# Side-chain changes in a minibinder against Beggiatoa RecX

Target, regulatory protein RecX from Beggiatoa (possibly a single domain): MLDAATYQQVKNNALDILSRREHSVVELQHKLLLRGYLYALVEQVVNELQAQDLLSDSRFCESFIRSRINKGYGWLHIQQALKMRGVQQQTIMACELLQDVDWFNLAKQVRMKRFGKKQPATLPERAKQMRFLQYRGFSHEQIRGALDNLE

Starting binder, 92 residues: KKEKKEKKKKKKKRRKLIKEAFELFKELEERPISKKHLSKKNGILDKIEDFLWDLLFQLKNPPKADDDDDFDIEDEFLEFVKDFKKFKKLNK

This is the structural model for those sequences.
Amino acid sequence: MLDAATYQQVKNNALDILSRREHSVVELQHKLLLRGYLYALVEQVVNELQAQDLLSDSRFCESFIRSRINKGYGWLHIQQALKMRGVQQQTIMACELLQDVDWFNLAKQVRMKRFGKKQPATLPERAKQMRFLQYRGFSHEQIRGALDNLE
Amino acid sequence: KKEKKEKKKKKKKRRKLIKEAFELFKELEERPISKKHLSKKNGILDKIEDFLWDLLFQLKNPPKADDDDDFDIEDEFLEFVKDFKKFKKLNK
């Protein structure tokens, strides 16, 4: 019952959005809905793009993890951000395992980039750096490794 | 008490930025443009929405009190405003 020309307009916009980066299913749906397209058209377009493998939560997940690592985020932040974008927990876990990220080393690099190579000299400075790394989404063990310079 | 007041202030700042970013999104989304600039319009809309996702995450997972929130979210927002202003000039 939907107009074929209107369907093609939604699909063309979706393909344009996907041409810039991978998206989750939920992300693409929200972007199309915010642009004022009818939910029924958006659902049909999204289903087609998934069937054609042009839209994939798995590829989005892998791309998102790499992007957030480059911005200096830890796994806890990345996991919650992926969940918020509608990626299933089992997909998130599979993507982490496949990328084999050294989160301990990343926490060390992020600390050094923000605060310099020197370890904190005072307890207040140590607490400040711990809060920053916790905000970035590193685990307690990763934060201790970064601040205690443990191998 | 002090920690609670700082946390409330940070949440209010983020809610304000969400509102402002959404207003920019709707202004750009509703702006008539030629077909040749549609991809650039969508690129700016994508950036604003990605920024909104990050702000919504921060509301659900607020930084702790005395946290040096050195992600200058205001600077990030100002870059969107700059991009939008450049886009308006292209369509004149």

The site is largely helical and rich in arginine and lysine. The binder's second helix sets Asp46, Asp50 and Asp54 against these charges, with Trp53 and Phe57 flanking target Met84. Its first helix meets target Leu34, and a loop after the second helix reaches target Tyr135. Every structure and binding outcome here is computed, and nothing has been measured. Each design changes the current lead, initially the starting binder.

## The second helix and its neighbors

The first design combines E49V and F57Y. Glu49 lies against target Lys31 and Leu34, and Phe57 against target His77, Gln80, Ala81 and Met84. Relative to the starting binder, the pair is predicted to favor complex formation, and it becomes the current lead. In a shifted pose, Val49 still meets Lys31, while Tyr57 keeps most of the ring contacts and hydrogen-bonds to His77. That bond may help, though neither change is tested alone.

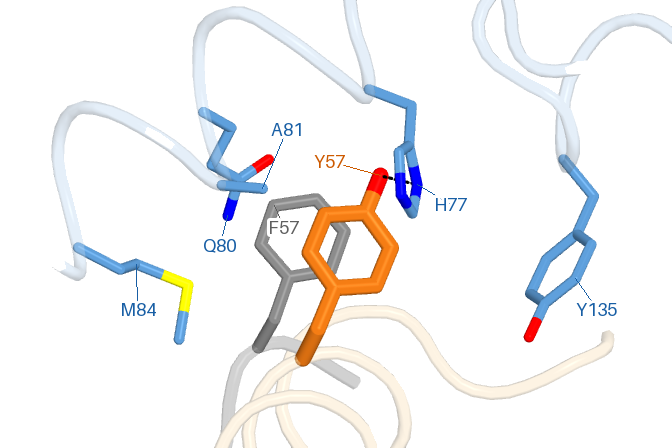
F57Y beside target His77, Gln80, Ala81, Met84 and Tyr135, with the old side chain gray, the new one orange and target residues blue. In every panel, a dashed line is a polar contact in that particular model; the text goes by what most predictions agree on, which may be fewer bonds.

L56K and K64L alter a leucine resting on target Met84 and a loop lysine that grazes target Arg131 and Gln134. The predicted result is rough parity with the current lead, which is retained. Lys56 still contacts Met84, and Leu64 settles against Arg131. Lysine's long hydrocarbon stem can plausibly stand in for leucine here.

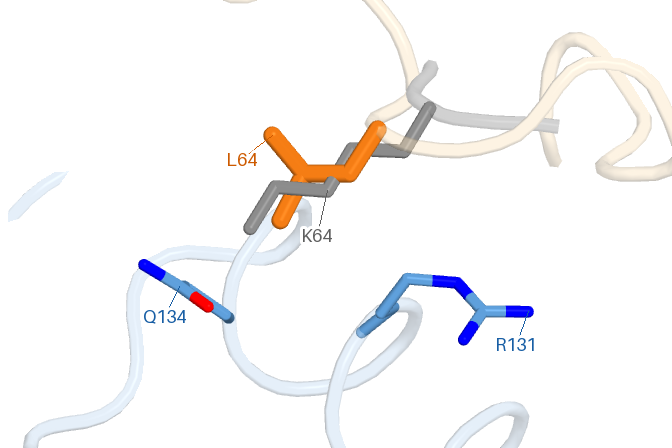
K64L with target Arg131 and Gln134.

N42H and L45R replace Asn42, which lies against target Arg35, and Leu45, which brushes target Leu34. This design is a weaker predicted binder than the current lead. The pose moves, His42 only skims target Asp16 and Arg20, and Arg45 sits close to Arg35, where like charges may repel.

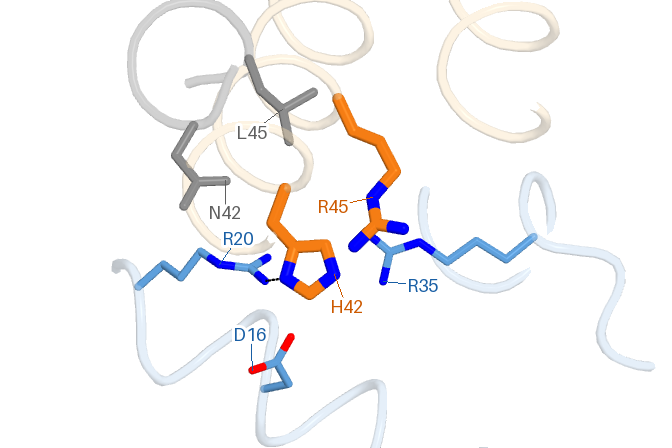
N42H and L45R with target Asp16, Arg20 and Arg35, the old binder overlaid on the new pose.

The next design carries K35Y, D46Q, L56Y and P63M. Asp46 forms a salt bridge with target Arg35 and touches target Lys31, Leu56 meets target Met84, and Lys35 and Pro63 have no stable partner. In the model, these changes strongly disfavor complex formation, and no reliable pose emerges. Losing the Asp46 charge is one possible cause, and the bulk of Tyr56 another.

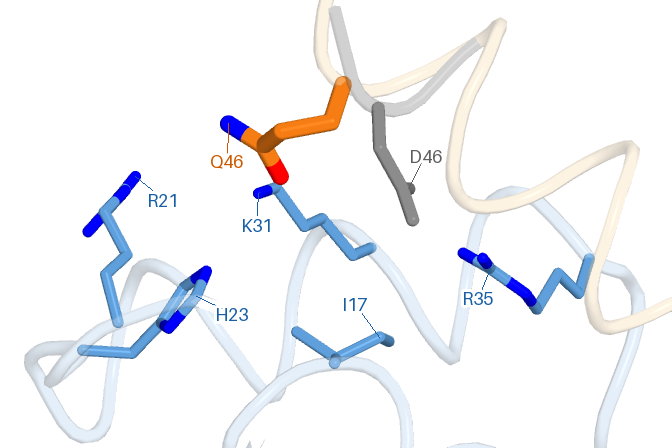
D46Q with target Ile17, Arg21, His23, Lys31 and Arg35, the variant overlaid on the earlier pose.

## The loops flanking the second helix

I33T and N61S affect marginal contacts, Ile33 with target Leu34 and Arg35, and Asn61 with target Gln80 and Tyr135. Predicted binding shows a large loss relative to the current lead, and the binder cannot be placed with confidence. Such light contacts do not explain the loss, so these residues may instead shape the loops.

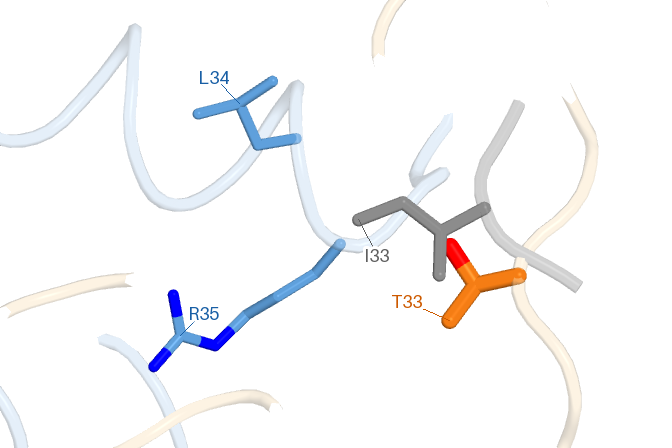
I33T with target Leu34 and Arg35.

I33S, N42G, D70I and F71A come next. Ile33 and Asn42 lie near target Arg35, Asp70 forms a salt bridge and a backbone hydrogen bond with target Arg114, and Phe71 rests on target Tyr135. The design is expected to bind far more weakly and has no dependable pose. It gives up a charge and a ring and puts flexible glycine in a helix, any of which could contribute.

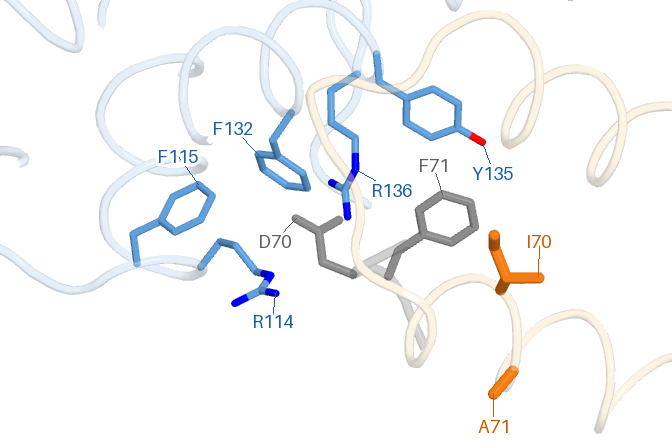
D70I and F71A with target Arg114, Phe115, Phe132, Tyr135 and Arg136, the variant overlaid on the earlier pose.

Another design combines I33V, Y57H, N61T and D67H. Tyr57 hydrogen-bonds to target His77, while Ile33, Asn61 and Asp67 make only glancing contacts, the last with target Lys128 and Arg131. Complex formation is predicted to be strongly disfavored, and the pose is uncertain. The shorter His57 may not reach His77, although the loop changes are also suspect.

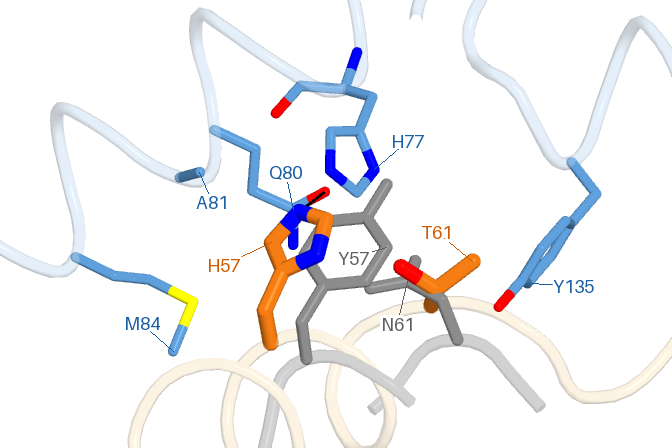
Y57H and N61T with target His77, Gln80, Ala81, Met84 and Tyr135.

## The first helix and the helical face

F25Y, G43R and L78A alter a ring that lies on target His30 and Leu34, plus two positions without lasting target contact. The computed result is a gain, and this design becomes the current lead. Tyr25 stays on Leu34 and hydrogen-bonds to His30, Arg43 lies against target Arg20 despite their like charges, and Ala78 remains out of contact. Binder Asp70 also gains a salt bridge with target Arg136. The new hydroxyl may help, as may replacing a helical glycine.

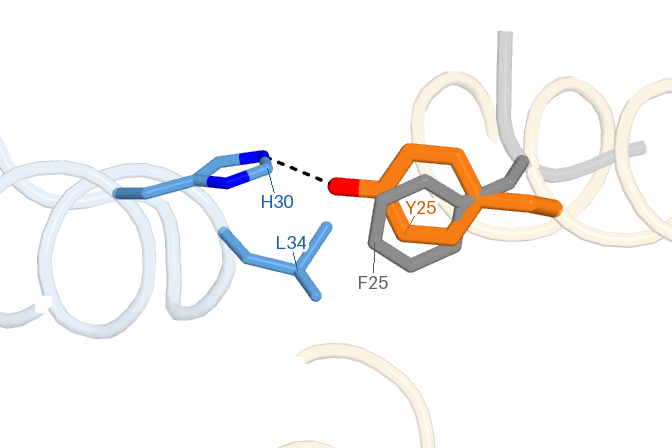
F25Y with target His30 and Leu34.

D50E, L56Y, Q58L and N61L follow. Asp50 pairs with target Arg21 and Lys31, Leu56 meets target Met84, Gln58 grazes target Tyr135, and Asn61 now hydrogen-bonds to target Gln80. The design is a much weaker predicted binder, with no trustworthy pose. Glutamate may be too long for the salt bridges, Leu61 has no side-chain group for the hydrogen bond, and Tyr56 recurs.

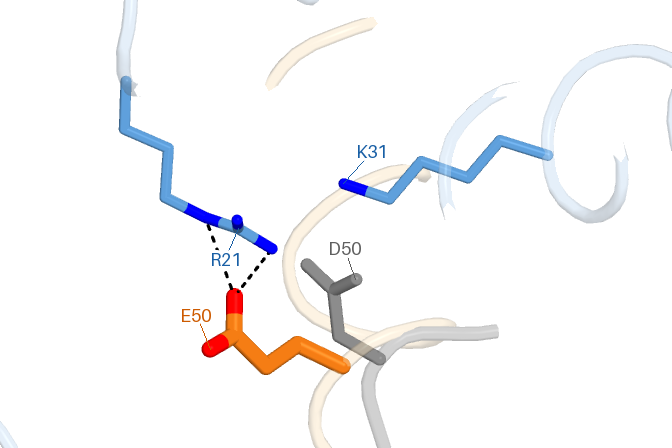
D50E with target Arg21 and Lys31.

W53T, N61S and D70Q replace the tryptophan spanning target Val26, Glu27, Met84 and Arg85, the partner of target Gln80, and an aspartate paired with target Arg114 and Arg136. They are predicted to disfavor complex formation strongly. In a displaced pose, Thr53 hardly reaches Met84 and Arg85, Ser61 lacks the hydrogen bond, and Gln70 has no stable partner. Lost packing and lost charge pairing probably both count.

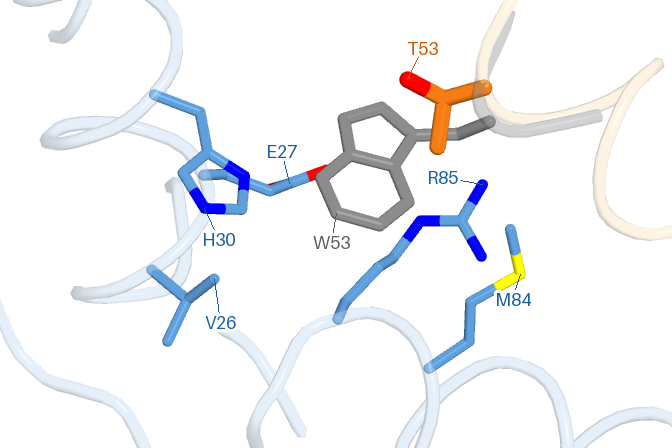
W53T with target Val26, Glu27, His30, Met84 and Arg85.

L45F, L56Y and K60P alter Leu45, on target Leu34, and Leu56 and Lys60, both on target Met84. Modelled binding falls far below that of the current lead, and no credible pose results. Proline may distort the second helix, and the two rings may crowd the interface.

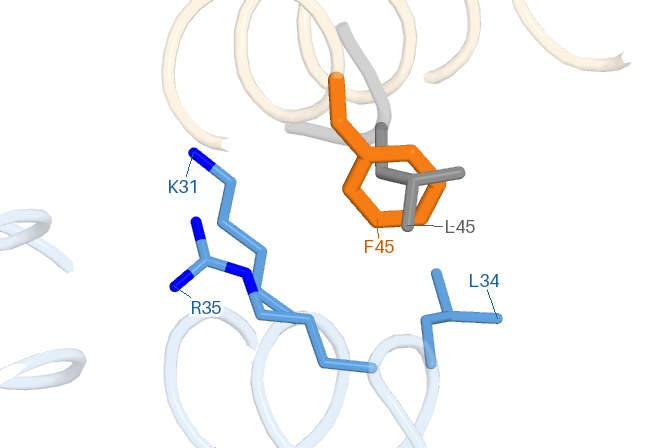
L45F with target Lys31, Leu34 and Arg35.

## The acidic contacts and the central ring

E29Q, D46Y and D68S each remove an acid. Glu29 touches target Leu34, Asp46 pairs with target Arg20 and Arg35, and Asp68 pairs with target Arg114. This design is expected to be a far weaker binder, and its placement is unresolved. Neutral side chains cannot form these salt bridges, which likely matters on so basic a surface.

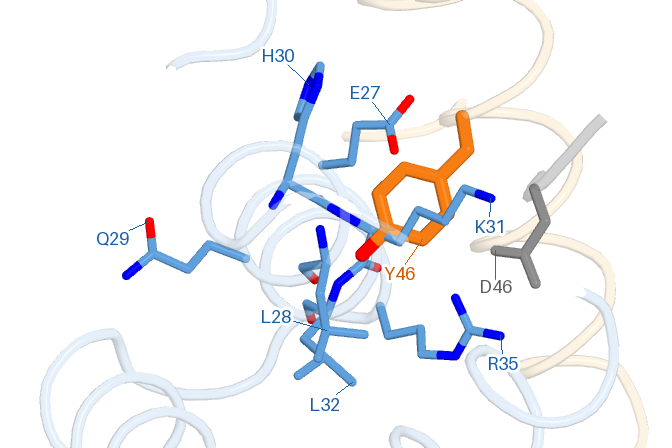
D46Y with target Glu27, Leu28, Gln29, His30, Lys31, Leu32 and Arg35, the variant overlaid on the earlier pose.

N42E, W53I and D70A change Asn42 beside target Arg35, the broadly packed Trp53, and Asp70 at target Arg114 and Arg136. The prediction strongly disfavors complex formation and offers no firm pose. Isoleucine is hydrophobic but probably too small to cover the same surface as tryptophan, and Ala70 has no charge.

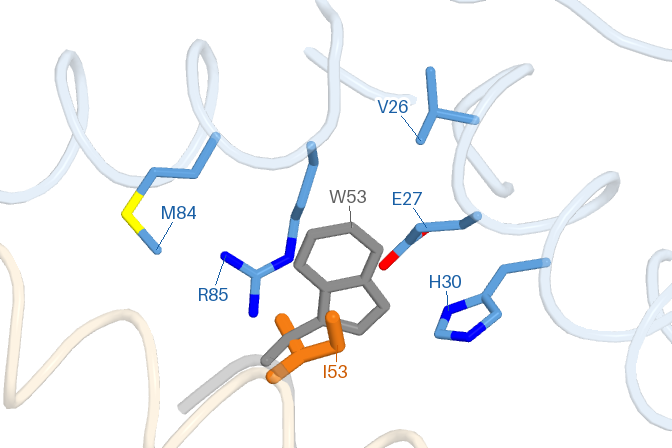
W53I with target Val26, Glu27, His30, Met84 and Arg85, the variant overlaid on the earlier pose.

D46N and N61D move a negative charge from the partner of target Arg20 and Arg35 to the partner of target Gln80. The computed outcome is a large loss, without a reliable pose. Shapes and net charge are essentially preserved, suggesting that the location of the charge matters at one or both positions.

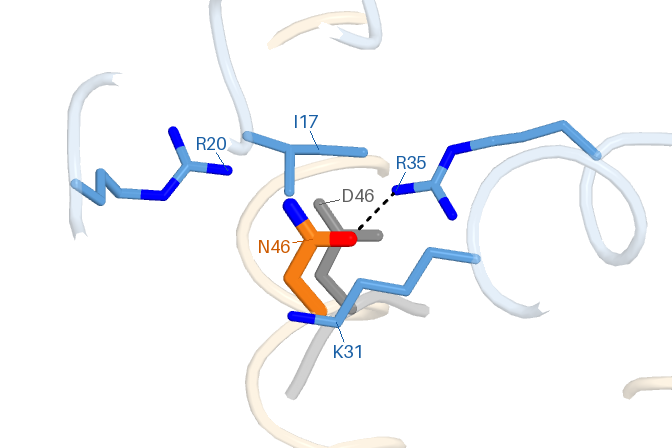
D46N with target Ile17, Arg20, Lys31 and Arg35.

## The helix edges and adjoining loops

L45Y, L56K and D69E replace residues lying on target Leu34, Met84 and Tyr135, respectively. The design is a much weaker predicted binder than the current lead. Tyr45 and Lys56 keep their partners, while Glu69 forms a salt bridge with target Arg114. These contacts do not account for the drop, but the earlier tolerance of L56K points toward the other two changes.

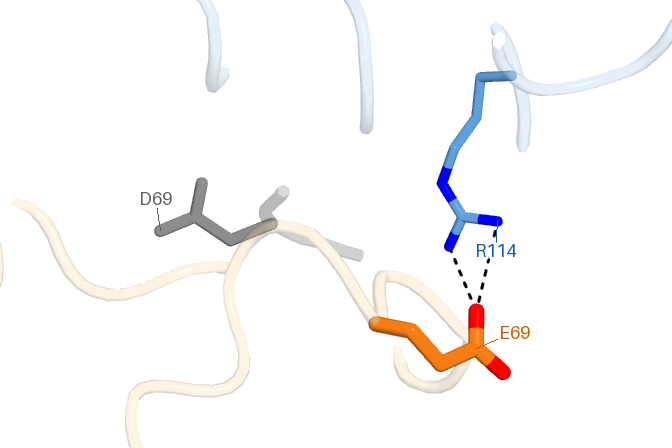
D69E with target Arg114, the old binder overlaid on the new pose.

L17I, L56K, A65V and D66E involve Leu56, on target Met84, and three residues with no persistent target contact. Together they are predicted to favor complex formation, and the design becomes the current lead. Ile17 and Val65 remain out of contact, Lys56 skims target His30 and Met84, and Glu66 grazes target Arg114 and Arg131. Elsewhere, binder Arg31 hydrogen-bonds to the backbone of target Leu34 and binder Asp68 meets target Tyr135, while Asp46 loses its bridge to target Arg20. The benefit may be indirect and cannot be assigned to one change.

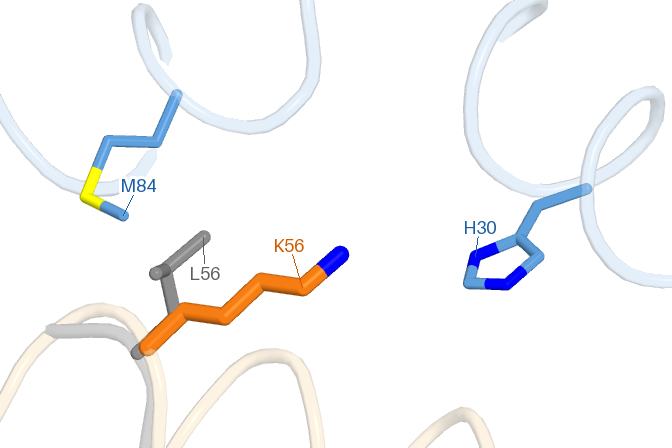
L56K with target His30 and Met84.

I33W and W53K alter Ile33, which brushes target Arg35 and Gly36, and Trp53, still spanning target Val26, Glu27, Met84 and Arg85. Predicted binding suffers a large loss, and no convincing pose is found. Lysine lacks the flat ring and could bring positive charge near Arg85, while Trp33 may disturb its loop.

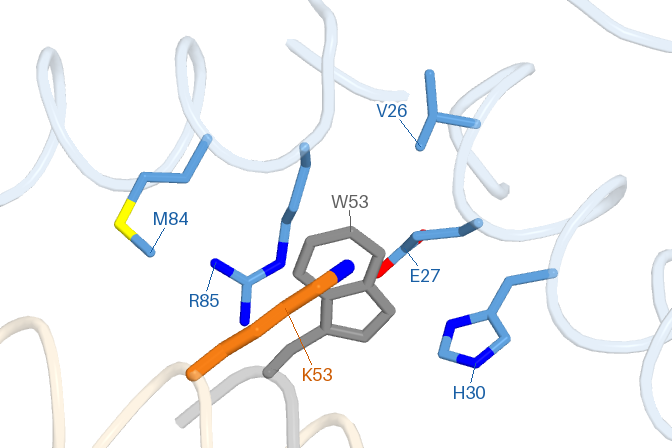
W53K with target Val26, Glu27, His30, Met84 and Arg85, the variant overlaid on the earlier pose.

## What the predictions favor

The best design carries L17I, F25Y, G43R, E49V, L56K, F57Y, A65V, D66E and L78A. It is predicted to bind far better than the starting binder, with a confidently modelled interface.

Final binder: KKEKKEKKKKKKKRRKIIKEAFELYKELEERPISKKHLSKKNRILDKIVDFLWDLKYQLKNPPKVEDDDDFDIEDEFAEFVKDFKKFKKLNK

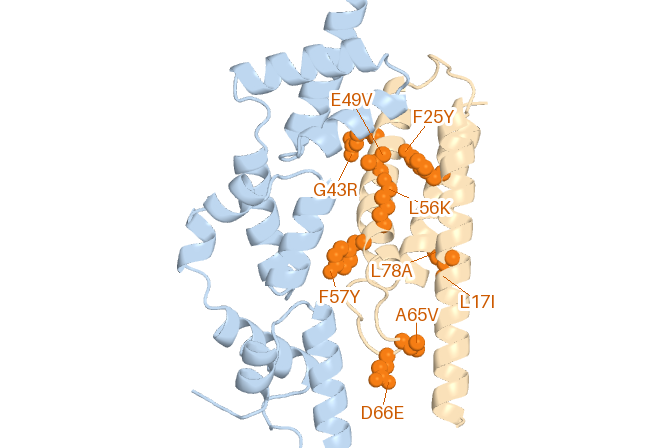
The final complex, with the target pale blue, the binder pale orange and side chains that differ from the start as orange spheres.

Because changes come in groups, each positional preference is an inference. The predictions favor a helix with a large ring, Trp53, across target Val26, Glu27, Met84 and Arg85. Aspartates line the same helix: Asp46 for target Arg35, Asp50 for target Arg21 and Lys31, and Asp54 for target Arg68 and Arg85. Tyrosines at binder positions 25 and 57 combine packing with hydrogen bonds to target His30 and His77, and the aliphatic Leu45 and Val49 cover target Leu34 and Lys31. In the following loop, Asn61 hydrogen-bonds to target Gln80, and Asp68 and Asp70 pair with target Arg136.

The predictions argue against neutralizing Asp46 or Asp70, shrinking Trp53, and placing rings at binder positions 45 or 56, although lysine is tolerated at 56. Every design that replaces binder Ile33, Asn42 or Asn61 also fares worse, so even these modest contacts are best preserved.